Engineer: The target is deoxyuridine 5'-triphosphate nucleotidohydrolase from Porphyromonas gingivalis.

Target sequence: MKIKIINRSHHPLPTYATSASAGMDLRASIEEPITLLPLERRLIPTGLFIELPVGYEAQIRPRSGLALRHGITLVNSPGTIDADYRGEIGIIMINLSNTPFTIADGERICQLVIARHEQAEWVLTDELADTERGAGGFGHTGKE

Starting minibinder: EIRVKVKGVSRKRAERIIRKVIRKAKRMERKGYDIFITKEEEDGMELLYIAEGELYLLLLYYRNKVYVRGSESFELAKYLLKLLKQ

Computed backbone of the complex, before any changes:
């Protein structure tokens, strides 16, 4: 699928690592290192701007290595980029560890996934069809 | 909050400053202060973090620059700034 991209960073465009990759790593585009203290969150710019086709979203997801080794995740994971958004892709990173973490320019800080989506049309009703599961999500008396 | 960037700092000078700050922090710890110290080195970056409750000091060395963040009332942060002026 072809997607228009503007790159205002000095880093290479993101790429898929293999033909089986679901996402691409995005890099920080920052003039100076950013250090996240414990529980600190910051908006990290990427210098990237995309134009998604209608019917597609982009999802911003944490990198598993940063999550496991450094307690780094995204506040709004997964972040949703709508097809009509034209602003810079910004990454809302948070440090859930008890030690600081420093983001250097060009560091791979998140993963971008392109996904097809649907829009719901509601059919208002007084009843739903019965199923064996019913309202019992976490056993017979799950929260409804 | 203290925020300072100092250019033209050699790695050797930065490491000497870090050692002095750690030594002072350990003296405070022996006097009964609840001091948390971490030091990490990765990819040409050296990071020192020292906290006492809500007071903190952060020193990042990267590409011949030192970046300092810290609580204005933290004595270690004041000490670090003094060392950087020498």

Analyst: Every structure and outcome here is a computed prediction, with no experimental measurement behind it.

Engineer: The binder's Lys5, on strand 1, forms a salt bridge with target Glu32. Where does K5R stand against the starting design?

Analyst: Level in predicted binding, so Lys5 stays. Arginine keeps the bridge, suggesting either positive side chain serves.

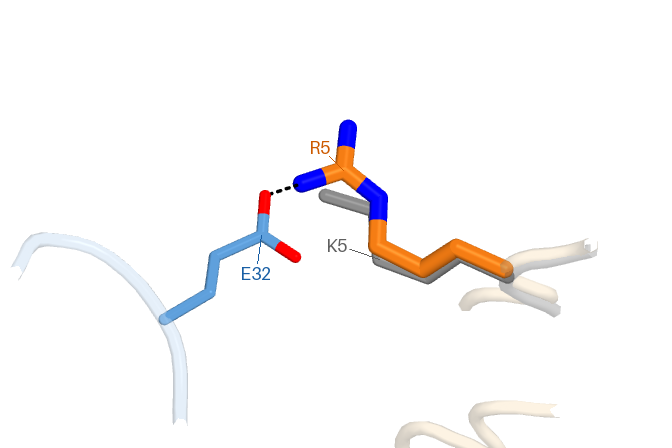
K5R beside target Glu32, with the old side chain gray, the new one orange and target residues blue. The close-ups each come from a single predicted structure, whose polar contacts are dashed; the text follows the consensus of the predictions, so the two can differ.

Engineer: Met45, on binder strand 3, rests against target Thr102 and Ala104. Does M45V make a stronger partner?

Analyst: No, a weaker one is predicted. The mutant has no reliable placement on the target; valine may be too short to reach that patch.

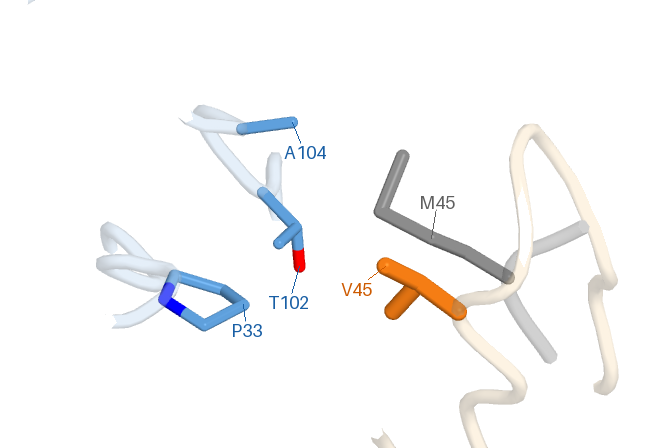
M45V with target Pro33, Thr102 and Ala104.

Engineer: On binder strand 2, Glu40 grazes target Thr99 and Glu42 grazes target His70. Is the target held less tightly after E40F+E42Q?

Analyst: Yes, less tightly in the prediction. The phenylalanine meets target Pro100 and the glutamine target Phe101, while binder Phe36 leaves target Thr99. Neither edit can be blamed individually.

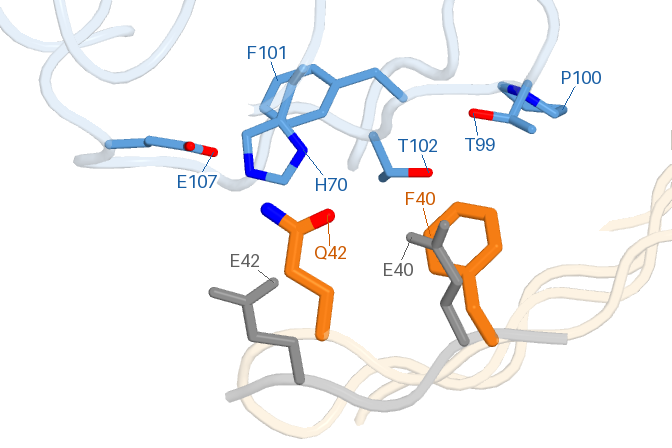
E40F+E42Q with target His70, Thr99, Pro100 and Phe101.

Engineer: Binder Phe36 lies against target Thr99. Binder Arg69, on strand 5, hydrogen-bonds to the target's Thr35 backbone, touches its Leu37 and pairs with its Glu40, though near its Arg42. How does F36Y+R69E compare?

Analyst: Far behind the parent in predicted binding, with no trustworthy pose. Placing a negative charge beside target Glu40 is a plausible cause, but the edits aren't separated.

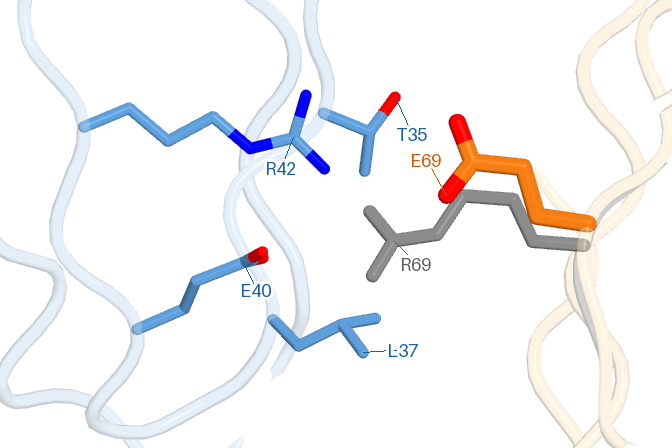
R69E with target Thr35, Leu37, Glu40 and Arg42.

Engineer: Tyr56, on binder strand 4, covers target Leu37. Does Y56D give the target a stronger partner?

Analyst: No, a weaker one by prediction, and its docking is uncertain. A short, charged aspartate probably makes poor cover for a hydrophobic leucine.

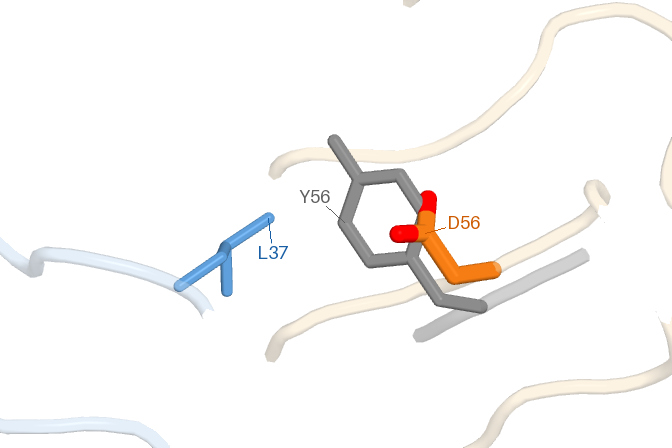
Y56D beside target Leu37.

Engineer: Tyr49, on binder strand 3, contacts target Leu37 and Pro100. Does Y49H loosen the hold?

Analyst: Yes, the modelled hold is looser. Histidine touches the same pair, binder Leu47 gains target Thr35, and binder Phe36 loses target Thr99. The smaller, more polar ring may suit this nonpolar patch less.

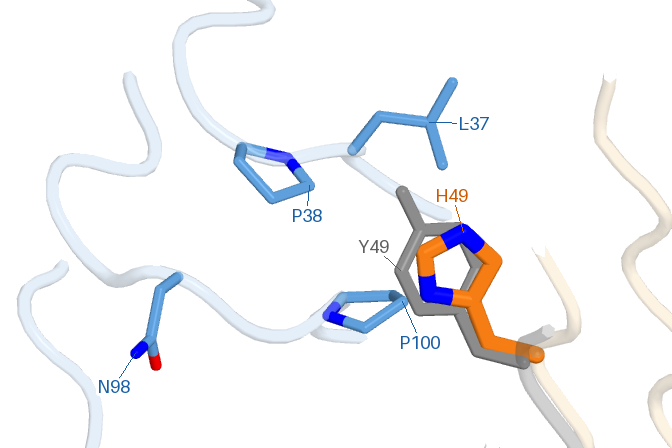
Y49H with target Leu37, Pro38, Asn98 and Pro100.

Engineer: Binder Tyr67, on strand 5, lies against target Glu32 and Pro33, hydrogen-bonding to the glutamate; binder Phe36 touches target Thr99. Where does F36Q+Y67M land?

Analyst: Level with the parent computationally, so neither edit stays. The glutamine hydrogen-bonds to the target's Asn98 backbone, the methionine only brushes target Glu32, and binder Lys65 pairs with that glutamate. Gains and losses may cancel.

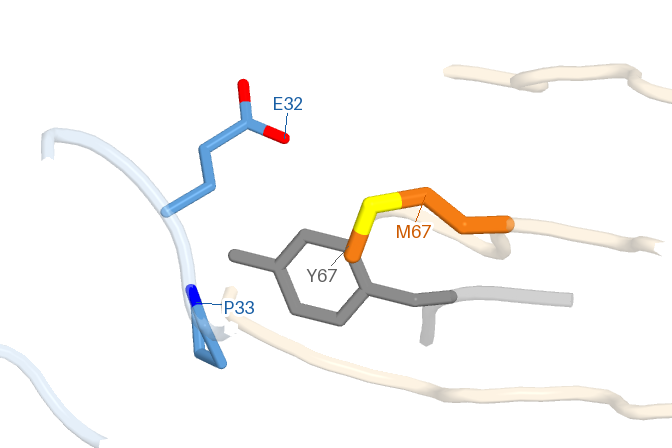
Y67M with target Glu32 and Pro33.

Engineer: Does Y67R alone, replacing that same ring against target Glu32 and Pro33, make a stronger partner?

Analyst: No, it is expected to be weaker. The arginine and binder Lys65 both form salt bridges with target Glu32, but position 67 loses target Pro33. Extra charge apparently doesn't replace the ring's packing.

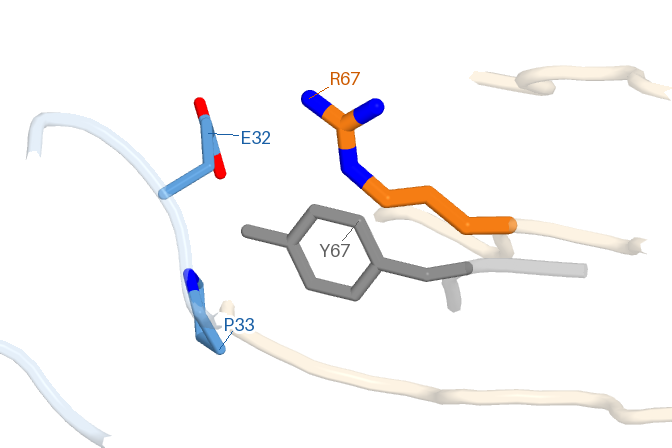
Y67R with target Glu32 and Pro33.

Engineer: Leu47, on binder strand 3, leans on target Pro100. Is the target bound less tightly after L47Q?

Analyst: No, more tightly as modelled, and this becomes the parent. Glutamine keeps that contact and adds hydrogen bonds to the target's Pro100 backbone and Thr102. Its amide likely satisfies polar groups that leucine cannot.

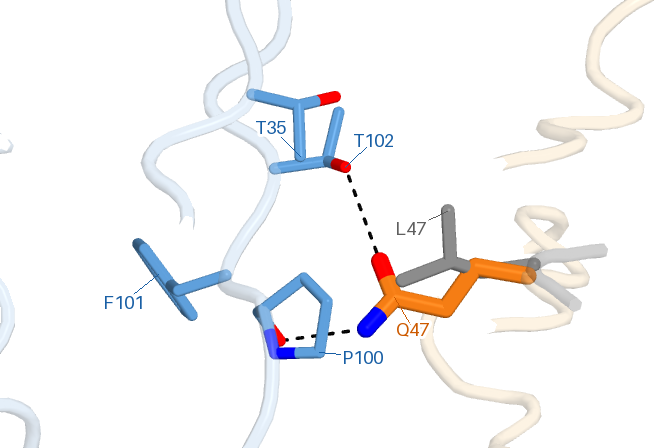
L47Q with target Thr35, Pro100, Phe101 and Thr102.

Engineer: Binder Met45 now touches target Thr102, while Leu60, on binder strand 4, touches target Pro33 and Thr102. Where does M45I+L60V stand?

Analyst: Ahead in predicted binding, so both edits carry forward. Isoleucine contacts target Thr102 and Ala104, while valine just skims target Thr35 and Thr102. Isoleucine may supply reach that valine lacked at 45, but the credit belongs to the pair.

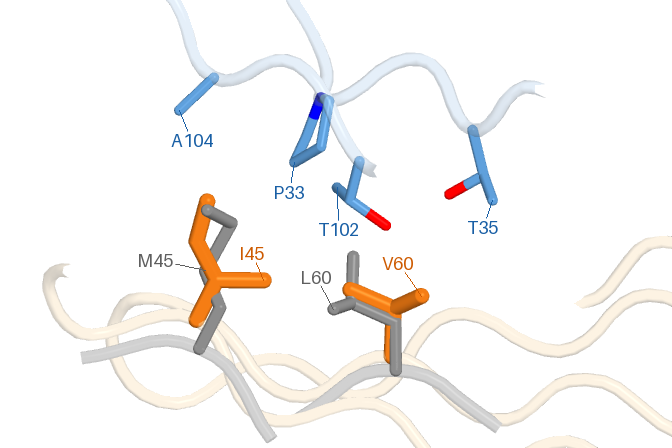
M45I+L60V with target Pro33, Thr35, Thr102 and Ala104.

Engineer: Binder Lys5 still pairs with target Glu32. Does K5F make a stronger partner?

Analyst: No, the prediction is a weaker one. Phenylalanine finds no lasting contact, and binder Lys65 takes up the glutamate. Since arginine was tolerated, positive charge at position 5 seems to matter.

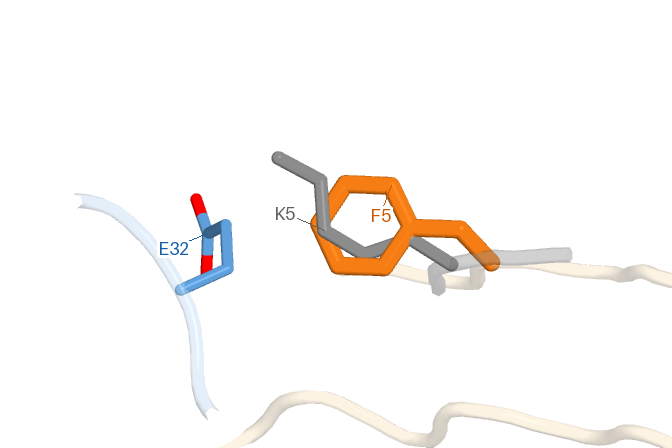
K5F beside target Glu32.

Engineer: Binder Phe36 now only grazes target Asn98 and Thr99. Does F36K weaken the grip?

Analyst: No, the computed grip is about equal, and the parent stays. Lysine makes no persistent contact, so the ring probably contributes little.

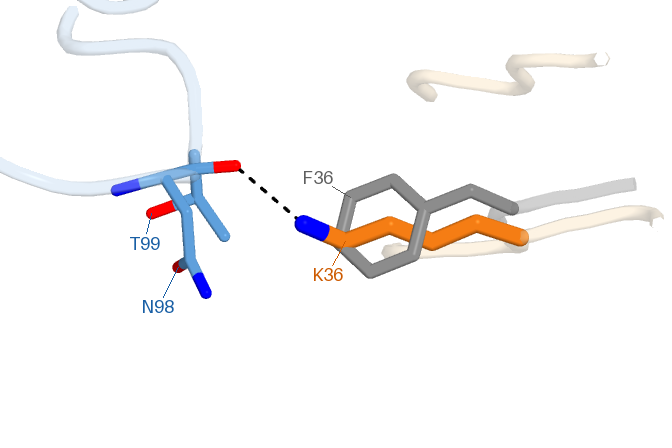
F36K with target Asn98 and Thr99.

Engineer: How does F36K+Q47L compare, replacing that ring along with binder Gln47, which hydrogen-bonds to target Pro100 and Thr102?

Analyst: It falls behind in predicted binding. Lysine again stays clear, and leucine touches target Pro100 without either hydrogen bond. F36K alone was neutral, which points to the lost glutamine.

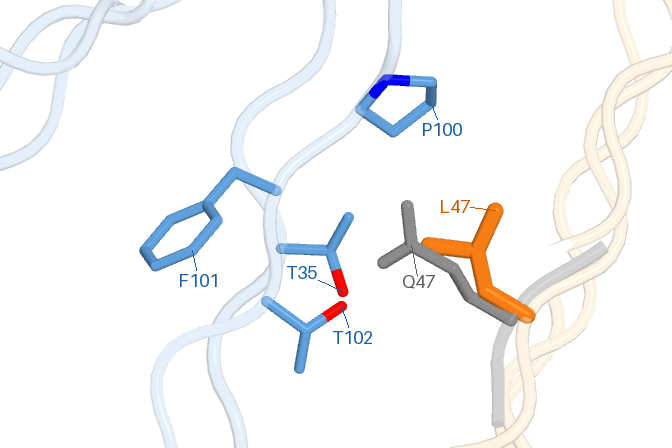
Q47L with target Thr35, Pro100, Phe101 and Thr102.

Engineer: Leu58, on binder strand 4, presses against target Thr35 and Pro100. Does L58V make a stronger partner?

Analyst: Yes, a stronger one is predicted, and it becomes the parent. Valine lightly touches target Thr35, Leu37 and Pro100, and binder Thr38 gains a hydrogen bond to target Thr99. Less bulk may let the surfaces settle together.

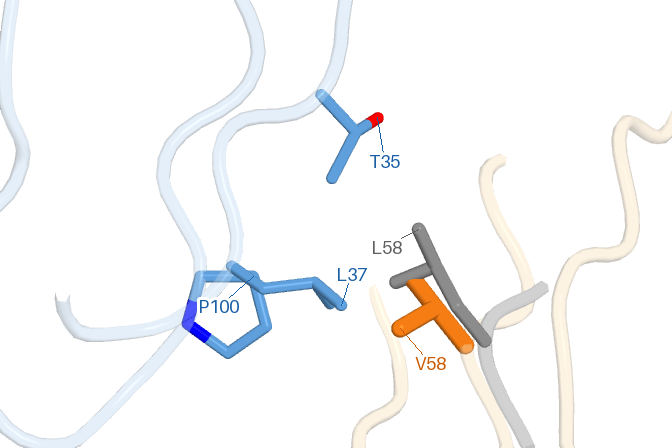
L58V with target Thr35, Leu37 and Pro100.

Engineer: Lys12, on binder helix 1, has no regular contact with the target. Is binding less tight after K12R?

Analyst: No, equally tight in the model, so Lys12 stays. Arginine doesn't engage the target either, as fits a position outside the interface.

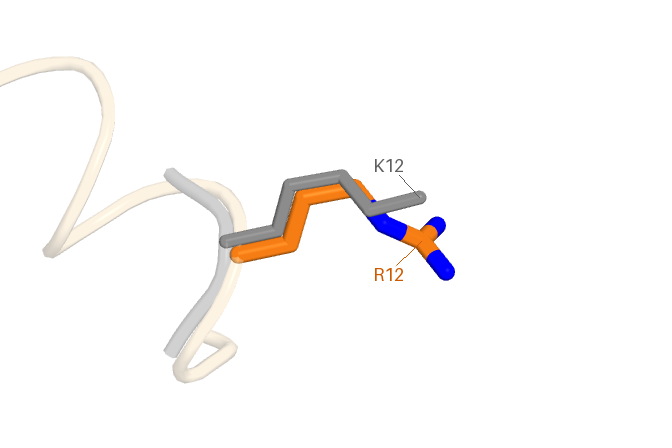
K12R, with no target residue near enough to draw.

Engineer: Binder Lys5 pairs with target Glu32, and binder Tyr67 lies against target Glu32 and Pro33. Where does K5E+Y67V stand?

Analyst: Far behind the parent in predicted binding. Neither new residue holds a contact, and the hydrogen bonds from binder Thr38 to target Thr99 and binder Glu42 to target His70 disappear. Binder Lys65 pairs with target Glu32, apparently without compensating. Charge repulsion and the missing ring could both contribute.

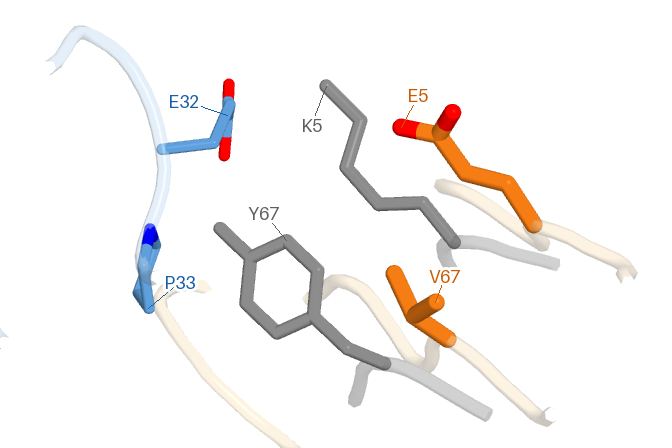
K5E+Y67V with target Glu32 and Pro33.

Engineer: Which design is best overall?

Analyst: The one carrying M45I+L47Q+L58V+L60V, with a confidently modelled interface and far better predicted binding than the start.

Final sequence: EIRVKVKGVSRKRAERIIRKVIRKAKRMERKGYDIFITKEEEDGIEQLYIAEGELYLVLVYYRNKVYVRGSESFELAKYLLKLLKQ

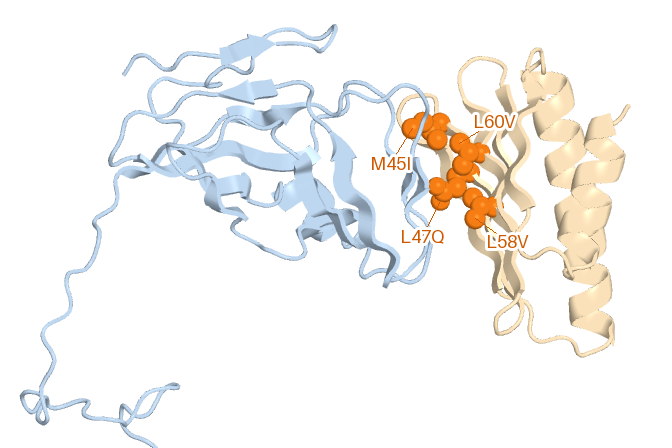
The whole final complex, with the target pale blue, the binder pale orange and side chains that differ from the start as orange spheres.

Engineer: What does this target want from a binder?

Analyst: The predictions favor a binder sheet lying across the target's Glu32 to Glu40 and Asn98 to Ala104 stretches. They favor glutamine at binder position 47 for hydrogen bonds to target Pro100 and Thr102, a compact valine at 58, and isoleucine at 45 together with valine at 60. Tyrosines at 49, 56 and 67 cover the target's Pro100, Leu37 and Pro33, respectively. Positive side chains suit position 5, facing target Glu32, and probably 69, facing target Glu40. Binder positions 12 and 36 appear tolerant.

The predictions argue against removing the charge at 5, leucine at 47, valine alone at 45, histidine at 49, aspartate at 56 and arginine at 67. Acidic residues at 5 or 69 also look risky, though each appears only alongside another edit.